# Mutating a nanobody against a heavy-metal-associated domain

The target was a heavy-metal-associated domain-containing protein from Pseudomonadota.

Target sequence: MIELQVSGMSCSHCVNAVTKSVQEVDHDATVDVDLSQQKVTVQTSAPVERIASAVEEAGYPVRSSHVM

Starting nanobody sequence: QLQLVESGGGLVQPGGSLRLSCEASGFTDSSRSMAWYRQAPGKQRELVAFILRSGLINYADSVKGRFTISRDNAKNTVYLQMNSLRPEDTAIYYCAKLGRDSSGYLEYYWGKGTPVTVSS

All structures and binding changes described here were predicted by computation rather than observed in experiments.

## L52W and R53G

Introducing L52W and R53G into CDR2 was predicted to lower binding. In the starting binder, L52 packed against target A52, E56 and V62, while R53 formed a salt bridge with target E57. The candidate could not be placed reliably on the target. Tryptophan may have crowded the site, and glycine could not supply the salt bridge, but these effects were not separated. The starting design remained the parent sequence.

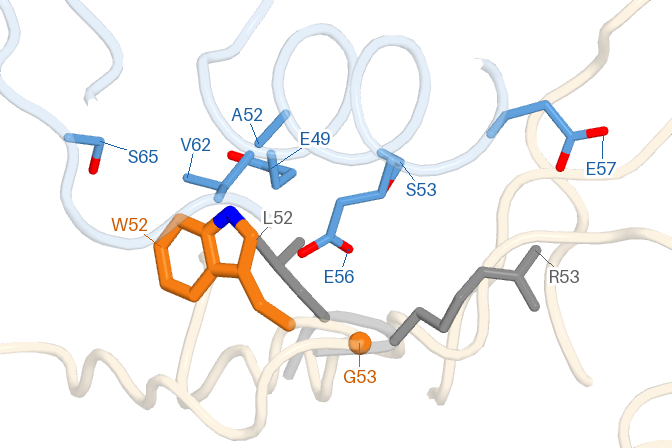
L52W and R53G beside target A52, E56, E57 and V62, with old side chains in gray, new ones in orange and target residues in blue. Here and below, any dashes link polar atoms that lie close in one sampled model; the text follows the consensus of the predictions, so the two can differ.

## R32G and N58D

Binding was evaluated for R32G with N58D, which hurt predicted affinity. Binder R32 in CDR1 had formed a salt bridge with target E57, and N58 in CDR2 had hydrogen-bonded to target S65. No dependable complex emerged, so the cause was uncertain, although making the binder more negative may have suited this glutamate-rich surface poorly. Neither mutation was kept.

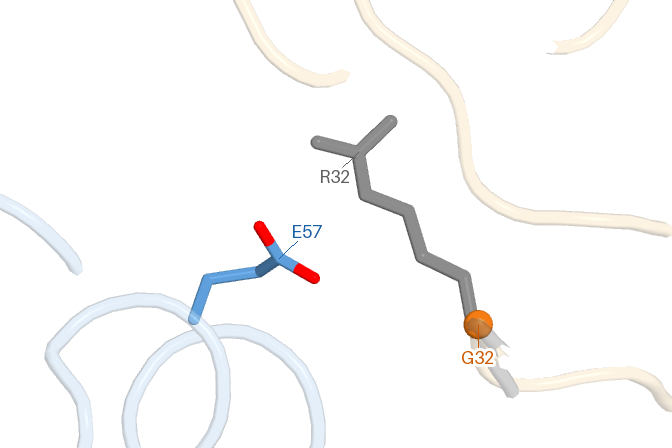
R32G near target E57, with the candidate laid onto the parent's pose.

## R53N and Y105N

Carrying R53N and Y105N, the binder formed a far stronger predicted interaction than the parent sequence did. Binder N53 kept the backbone hydrogen bond to target E56 but gave up the salt bridge to E57. Position 105 in CDR3 only grazed target E24 before and after.

Elsewhere, binder R32 lost its contact with target E57, and S33 its hydrogen bond to target S53. In CDR3, however, L98 gained packing against target V25 and A54, and L106 against target E24. Closer CDR3 packing may have outweighed the lost salt bridges, which often contribute little when exposed to water. This candidate became the parent sequence.

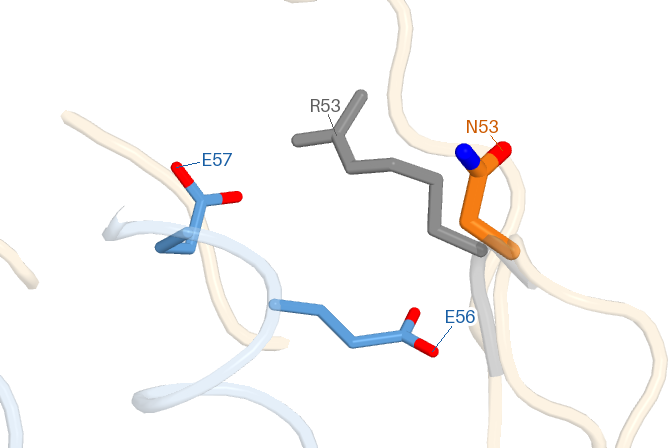
R53N beside target E56 and E57.

## N58L and L98D

Introducing N58L and L98D lowered modelled binding. Leucine at binder position 58 could not preserve the hydrogen bond to target S65. Binder D98 exchanged packing on target V25, S53 and A54 for a salt bridge with target R50, and CDR2 also lost backbone hydrogen bonds involving target E56 and V62. The new charge pair apparently did not repay these losses, and the parent sequence was retained.

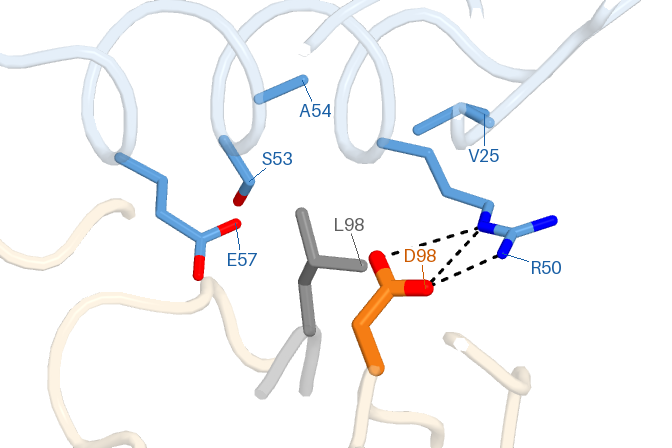
L98D among target V25, R50, S53 and A54.

## S54I and N58H

Binding was evaluated for S54I with N58H, which greatly hurt computed affinity. Binder S54 in CDR2 had hydrogen-bonded to target E56 and the backbone of V62. Isoleucine, lacking a hydroxyl, merely rested against target P61 and R63, while binder H58 scarcely reached target S65. The loss of polar contacts at both positions was a plausible cause, and the pair was discarded.

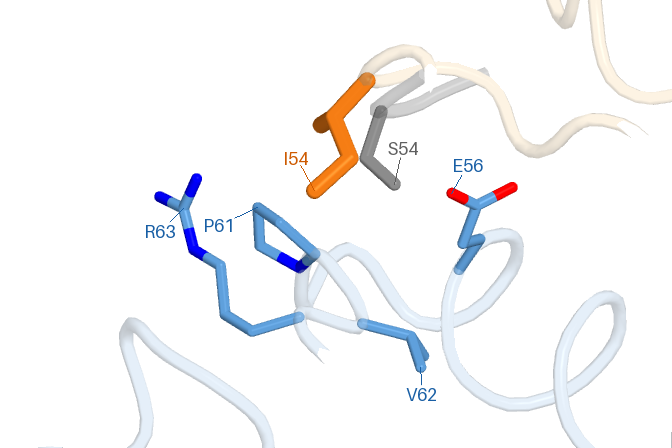
S54I beside target E56, P61, V62 and R63.

## F50R and L56Y

Carrying F50R and L56Y in CDR2, the binder was predicted to interact far more weakly than the parent sequence. Binder F50 had lain against target V48 and E49, and L56 against target R63 and S64. The candidate had no trustworthy pose. Burying a charge in place of an aromatic ring, or enlarging the leucine, may have disturbed the fit. Neither change was carried forward.

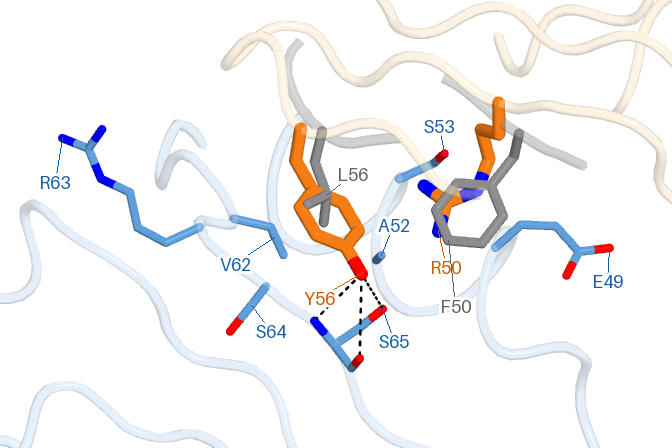
F50R and L56Y near target E49, V62, R63 and S64.

## L52W and S54F

Introducing L52W and S54F sharply lowered predicted binding. Binder L52 and S54 had both engaged target E56 and V62, one by packing and the other by hydrogen bonding. The new contacts could not be assigned with confidence, but two large rings may have overfilled this region while removing the serine hydroxyl. The parent sequence stood.

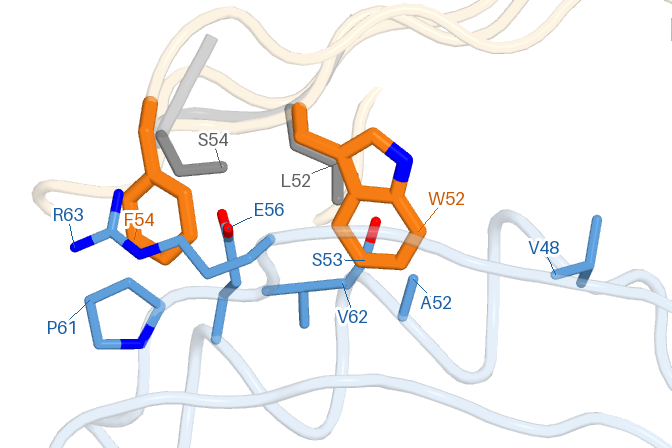
L52W and S54F near target A52, E56, P61 and V62, with the candidate laid onto the parent's pose.

## L52Y and Y108W

Binding was evaluated for L52Y with Y108W, which severely hurt modelled affinity. Binder Y108 in CDR3 had hydrogen-bonded to target E49 and packed along E49 and R50. Tryptophan lacked that hydroxyl, and tyrosine added bulk where binder L52 had met target A52, E56 and V62. Either could have mattered, since no reliable arrangement was found. Both were dropped.

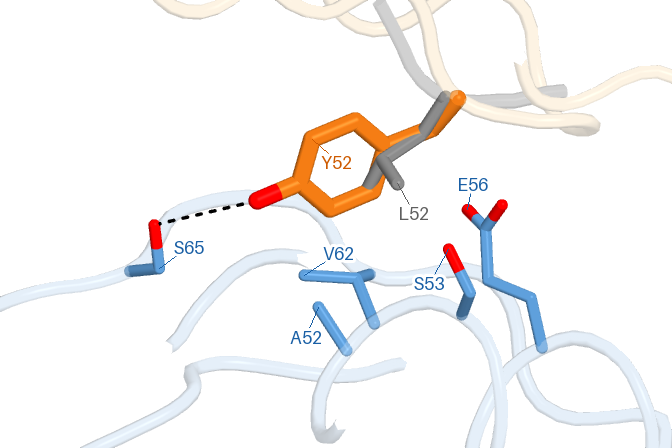
L52Y beside target A52, S53, E56 and V62.

## M34W and N53R

Carrying M34W and N53R, the binder formed a weaker computed interaction than the parent sequence did. Position 34 in CDR1 made no consistent target contact with either side chain. Binder R53 and R32 recovered their salt bridges to target E57, but L98 lost packing on target V25 and S53.

This partly reversed the earlier exchange and suggested that arginine at 53 competed with CDR3 packing. Tryptophan might also have disturbed the nanobody's core. The candidate was set aside.

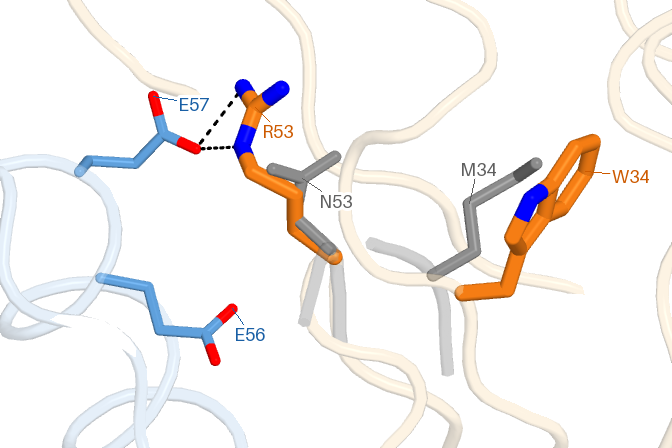
N53R and M34W, shown with target E56 and E57.

## F50M and L106I

Introducing F50M and L106I greatly lowered expected binding. Binder F50 had contacted target V48 and E49, and L106 target E24 and E57. Both replacements were hydrophobic, yet the candidate found no convincing position on the target. Shape may therefore have mattered, as methionine lacks a flat ring and isoleucine branches closer to the backbone. The parent sequence was unchanged.

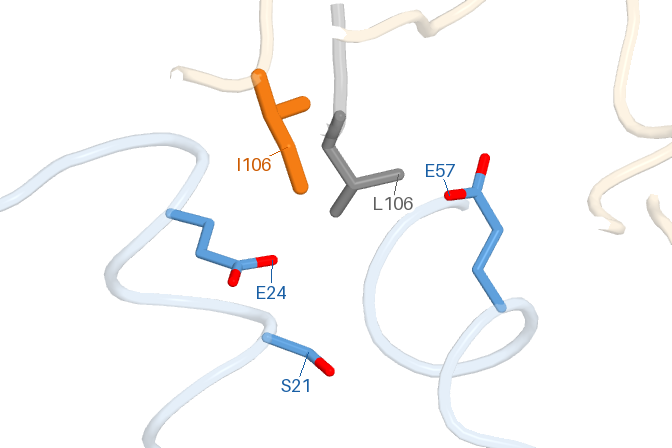
L106I near target S21, E24 and E57.

## L98Q and N105R

Binding was evaluated for L98Q with N105R, which helped predicted affinity. Where binder L98 had packed against target V25, S53 and A54, glutamine hydrogen-bonded to target R50, including its backbone, and to S53. Binder L52 gained packing on target S53, and L56 on target V62.

A long, neutral amide can both donate and accept hydrogen bonds, and may have suited this helix better than leucine or the shorter, charged aspartate. Binder R105 made no persistent contact, although its charge could have helped at a distance. This candidate became the parent sequence.

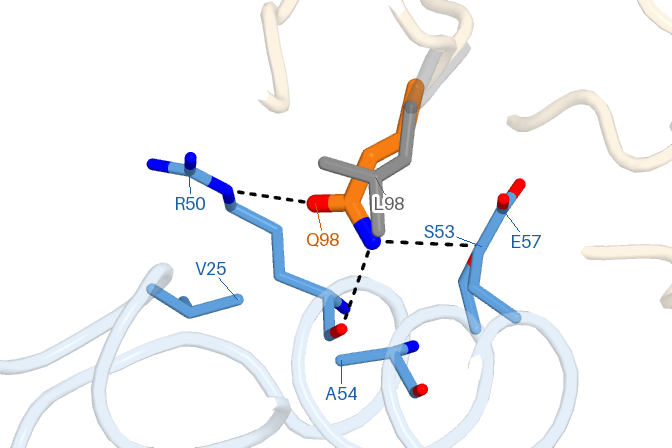
L98Q among target V25, R50, S53 and A54.

## N58R and Y108V

Carrying N58R and Y108V, the binder had a far weaker modelled interaction than the parent sequence. Binder N58 and Y108 had hydrogen-bonded to target S65 and E49, respectively. The candidate's placement was uncertain, but valine had neither tyrosine's reach nor its hydroxyl, and arginine was perhaps too long to replace asparagine. Neither was retained.

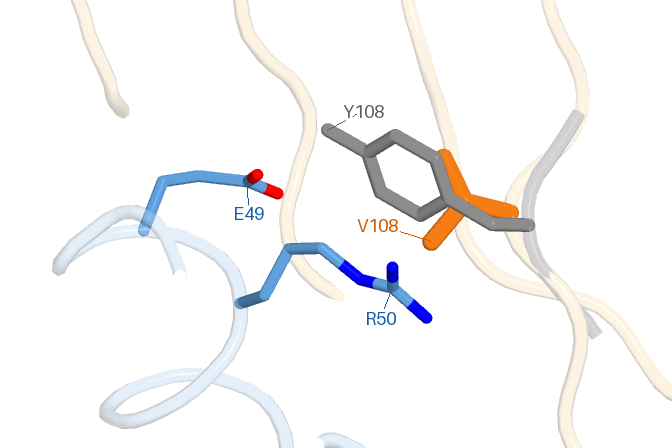
Y108V near target E49 and R50, with the candidate laid onto the parent's pose.

## A35H and L106R

Introducing A35H and L106R was predicted to lower binding greatly. Binder H35 in CDR1 kept alanine's contact with target E49 and added a hydrogen bond to target S53. Binder L106 had packed on target E24, whereas R106 also formed salt bridges with target E24 and E57 and hydrogen bonds to S21.

Meanwhile, binder Y37 lost packing on target P47, L52 lost target S53, and Q98 lost its bond to the target R50 backbone. The contacts alone did not explain so large a decline, though crowding or the cost of burying polar groups might. The pair was rejected.

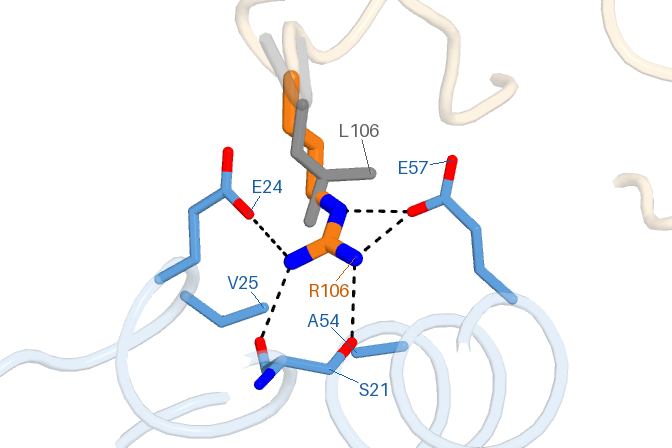
L106R among target S21, E24, A54 and E57.

## N53H and G99Q

Binding was evaluated for N53H with G99Q, which helped computed affinity. Binder H53 kept the backbone hydrogen bond to target E56, and position 99 in CDR3 still only brushed target E57. The gains lay elsewhere: binder Q98 packed on target S53, R100 hydrogen-bonded to target S21, and L106 packed on target A54. Replacing a flexible glycine may have steadied CDR3, but neither mutation was tested alone. Both entered the parent sequence.

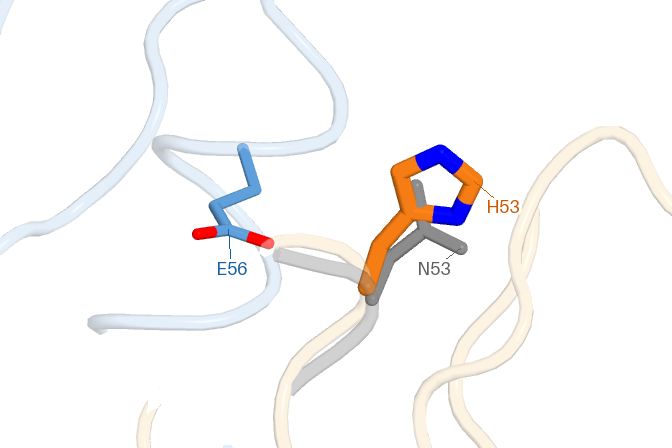
N53H beside target E56.

## L52F and L56H

Carrying L52F and L56H, the binder was expected to interact far more weakly than the parent sequence. Binder L52 had fitted against target A52, S53, E56 and V62, and L56 against target V62, R63 and S64. No secure pose was obtained. Rigid rings may have been unable to reproduce the leucines' packing, and the parent sequence was kept.

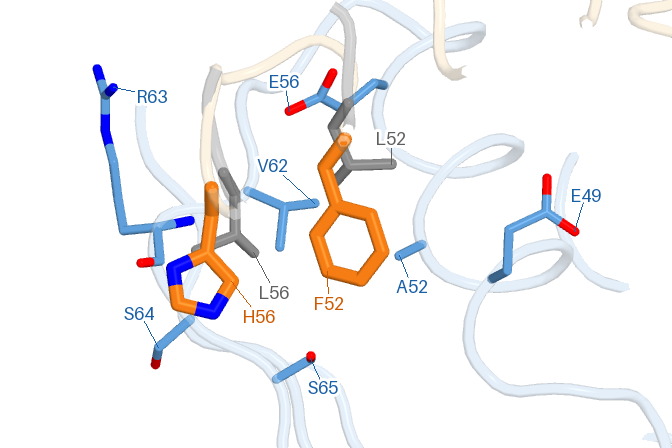
L52F and L56H near target A52, E56, V62 and R63, with the candidate laid onto the parent's pose.

## L52T and S54K

Introducing L52T and S54K steeply lowered modelled binding. The binder adopted a different pose, with T52 contacting target E56 and E57 and K54 lying against target E57. Both positions lost target V62, and the serine's hydrogen bonds disappeared. Taken with the aromatic replacements, this suggested that position 52 favored leucine's size and shape, although lysine could have caused the shift. The candidate was discarded.

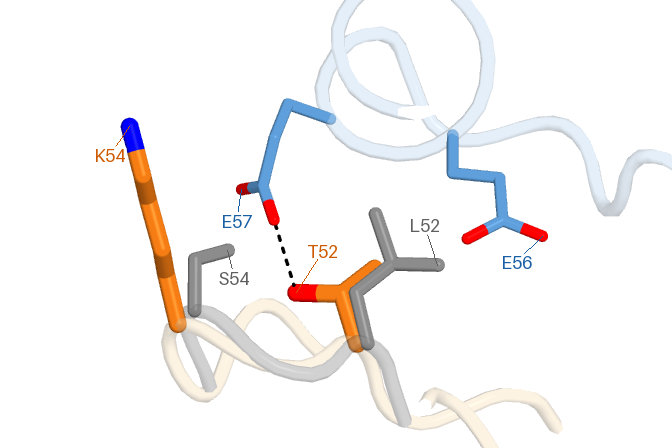
L52T and S54K near target E56 and E57, with the parent laid onto the new pose.

## L52F and N58D

Binding was evaluated for L52F with N58D, which badly hurt predicted affinity. Phenylalanine enlarged the binder side chain facing target A52 and V62, and aspartate replaced the neutral amide bonded to target S65. The complex was too uncertain to interpret. Each mutation had appeared in another unfavorable pair, but neither had been isolated. The parent sequence remained in place.

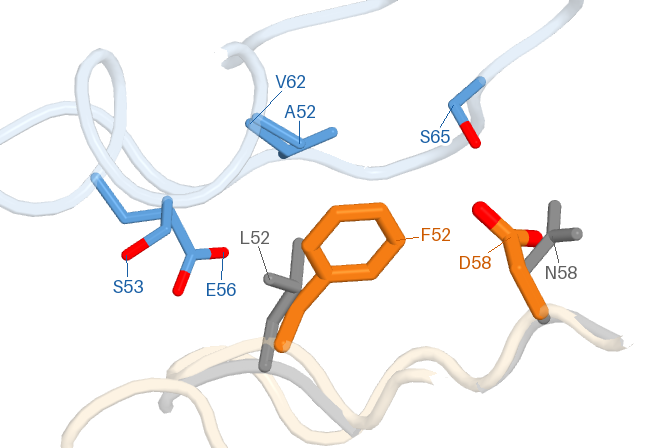
L52F and N58D near target A52, E56, V62 and S65, with the candidate laid onto the parent's pose.

## F50P and R100L

Carrying F50P and R100L, the binder formed a far weaker computed interaction than the parent sequence did. In an altered pose, binder P50 met target P61 instead of V48 and E49. Binder R100 had hydrogen-bonded to target S21 and formed a salt bridge with E24, whereas L100 only skimmed target E49. Proline may have distorted its strand while leucine removed a polar anchor. Neither was adopted.

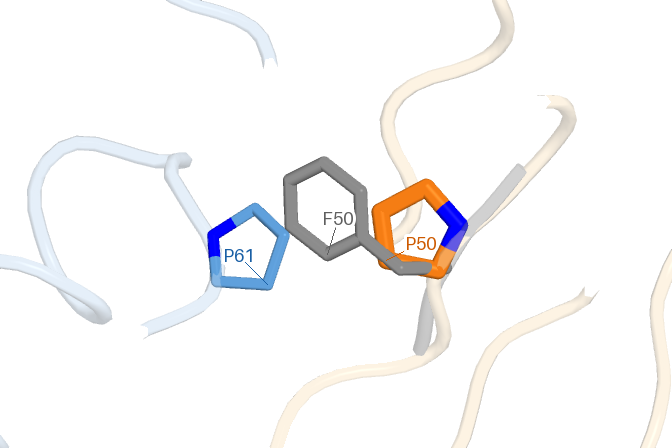
F50P beside target P61, with the parent laid onto the new pose.

## H53R and N58L

Introducing H53R and N58L greatly lowered predicted binding. Binder H53 had bonded through its backbone to target E56, and N58 had bonded to target S65. No credible pose showed what replaced these contacts. The result was consistent with the earlier declines when arginine returned at 53 or asparagine was removed from 58, and the parent sequence was retained.

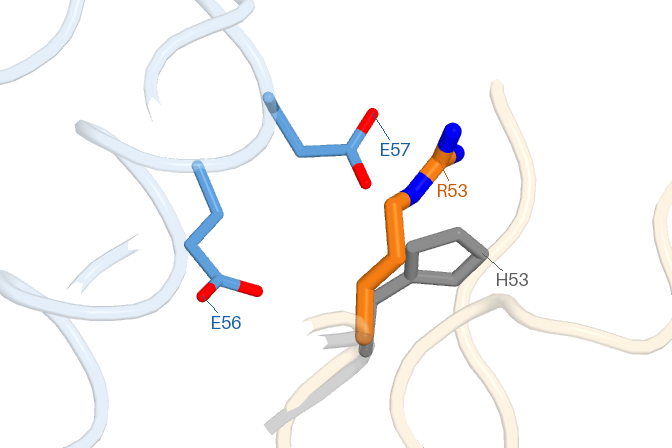
H53R beside target E56 and E57.

## R53H, L98Q, G99Q and Y105R together

The best design overall was the candidate that added N53H and G99Q. It differed from the start by R53H, L98Q, G99Q and Y105R, had a confidently modelled interface, and was predicted to bind far better than the starting nanobody.

Final sequence: QLQLVESGGGLVQPGGSLRLSCEASGFTDSSRSMAWYRQAPGKQRELVAFILHSGLINYADSVKGRFTISRDNAKNTVYLQMNSLRPEDTAIYYCAKQQRDSSGRLEYYWGKGTPVTVSS

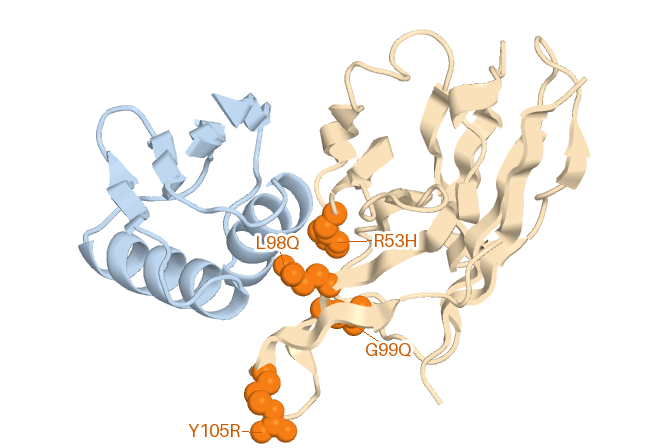
The whole final complex, with the target in pale blue, the binder in pale orange and the side chains changed by R53H, L98Q, G99Q and Y105R as orange spheres.

The predictions favored preserving the CDR2 contact surface. This meant an aromatic F50 against target V48 and E49, leucines at 52 and 56 around target V62, a small hydroxyl at 54 for target E56 and the V62 backbone, and a neutral amide at 58 for target S65. Binder Y37 in the framework and Y108 in CDR3 supplied hydrogen bonds to target E49. The favored CDR3 also presented Q98 to target R50 and S53, R100 to target S21 and E24, and L106 to target E24, A54 and E57. At binder position 53, histidine or asparagine accompanied better results than arginine.

Because mutations came in pairs, these preferences remained inferences. The predictions argued against aromatic rings or threonine at binder position 52, larger side chains at 54, and replacement of F50, L56, N58, L106 or Y108. They also argued against adding salt bridges at the expense of neighboring contacts, since close packing and well-placed neutral hydrogen bonds appeared to suit this target better.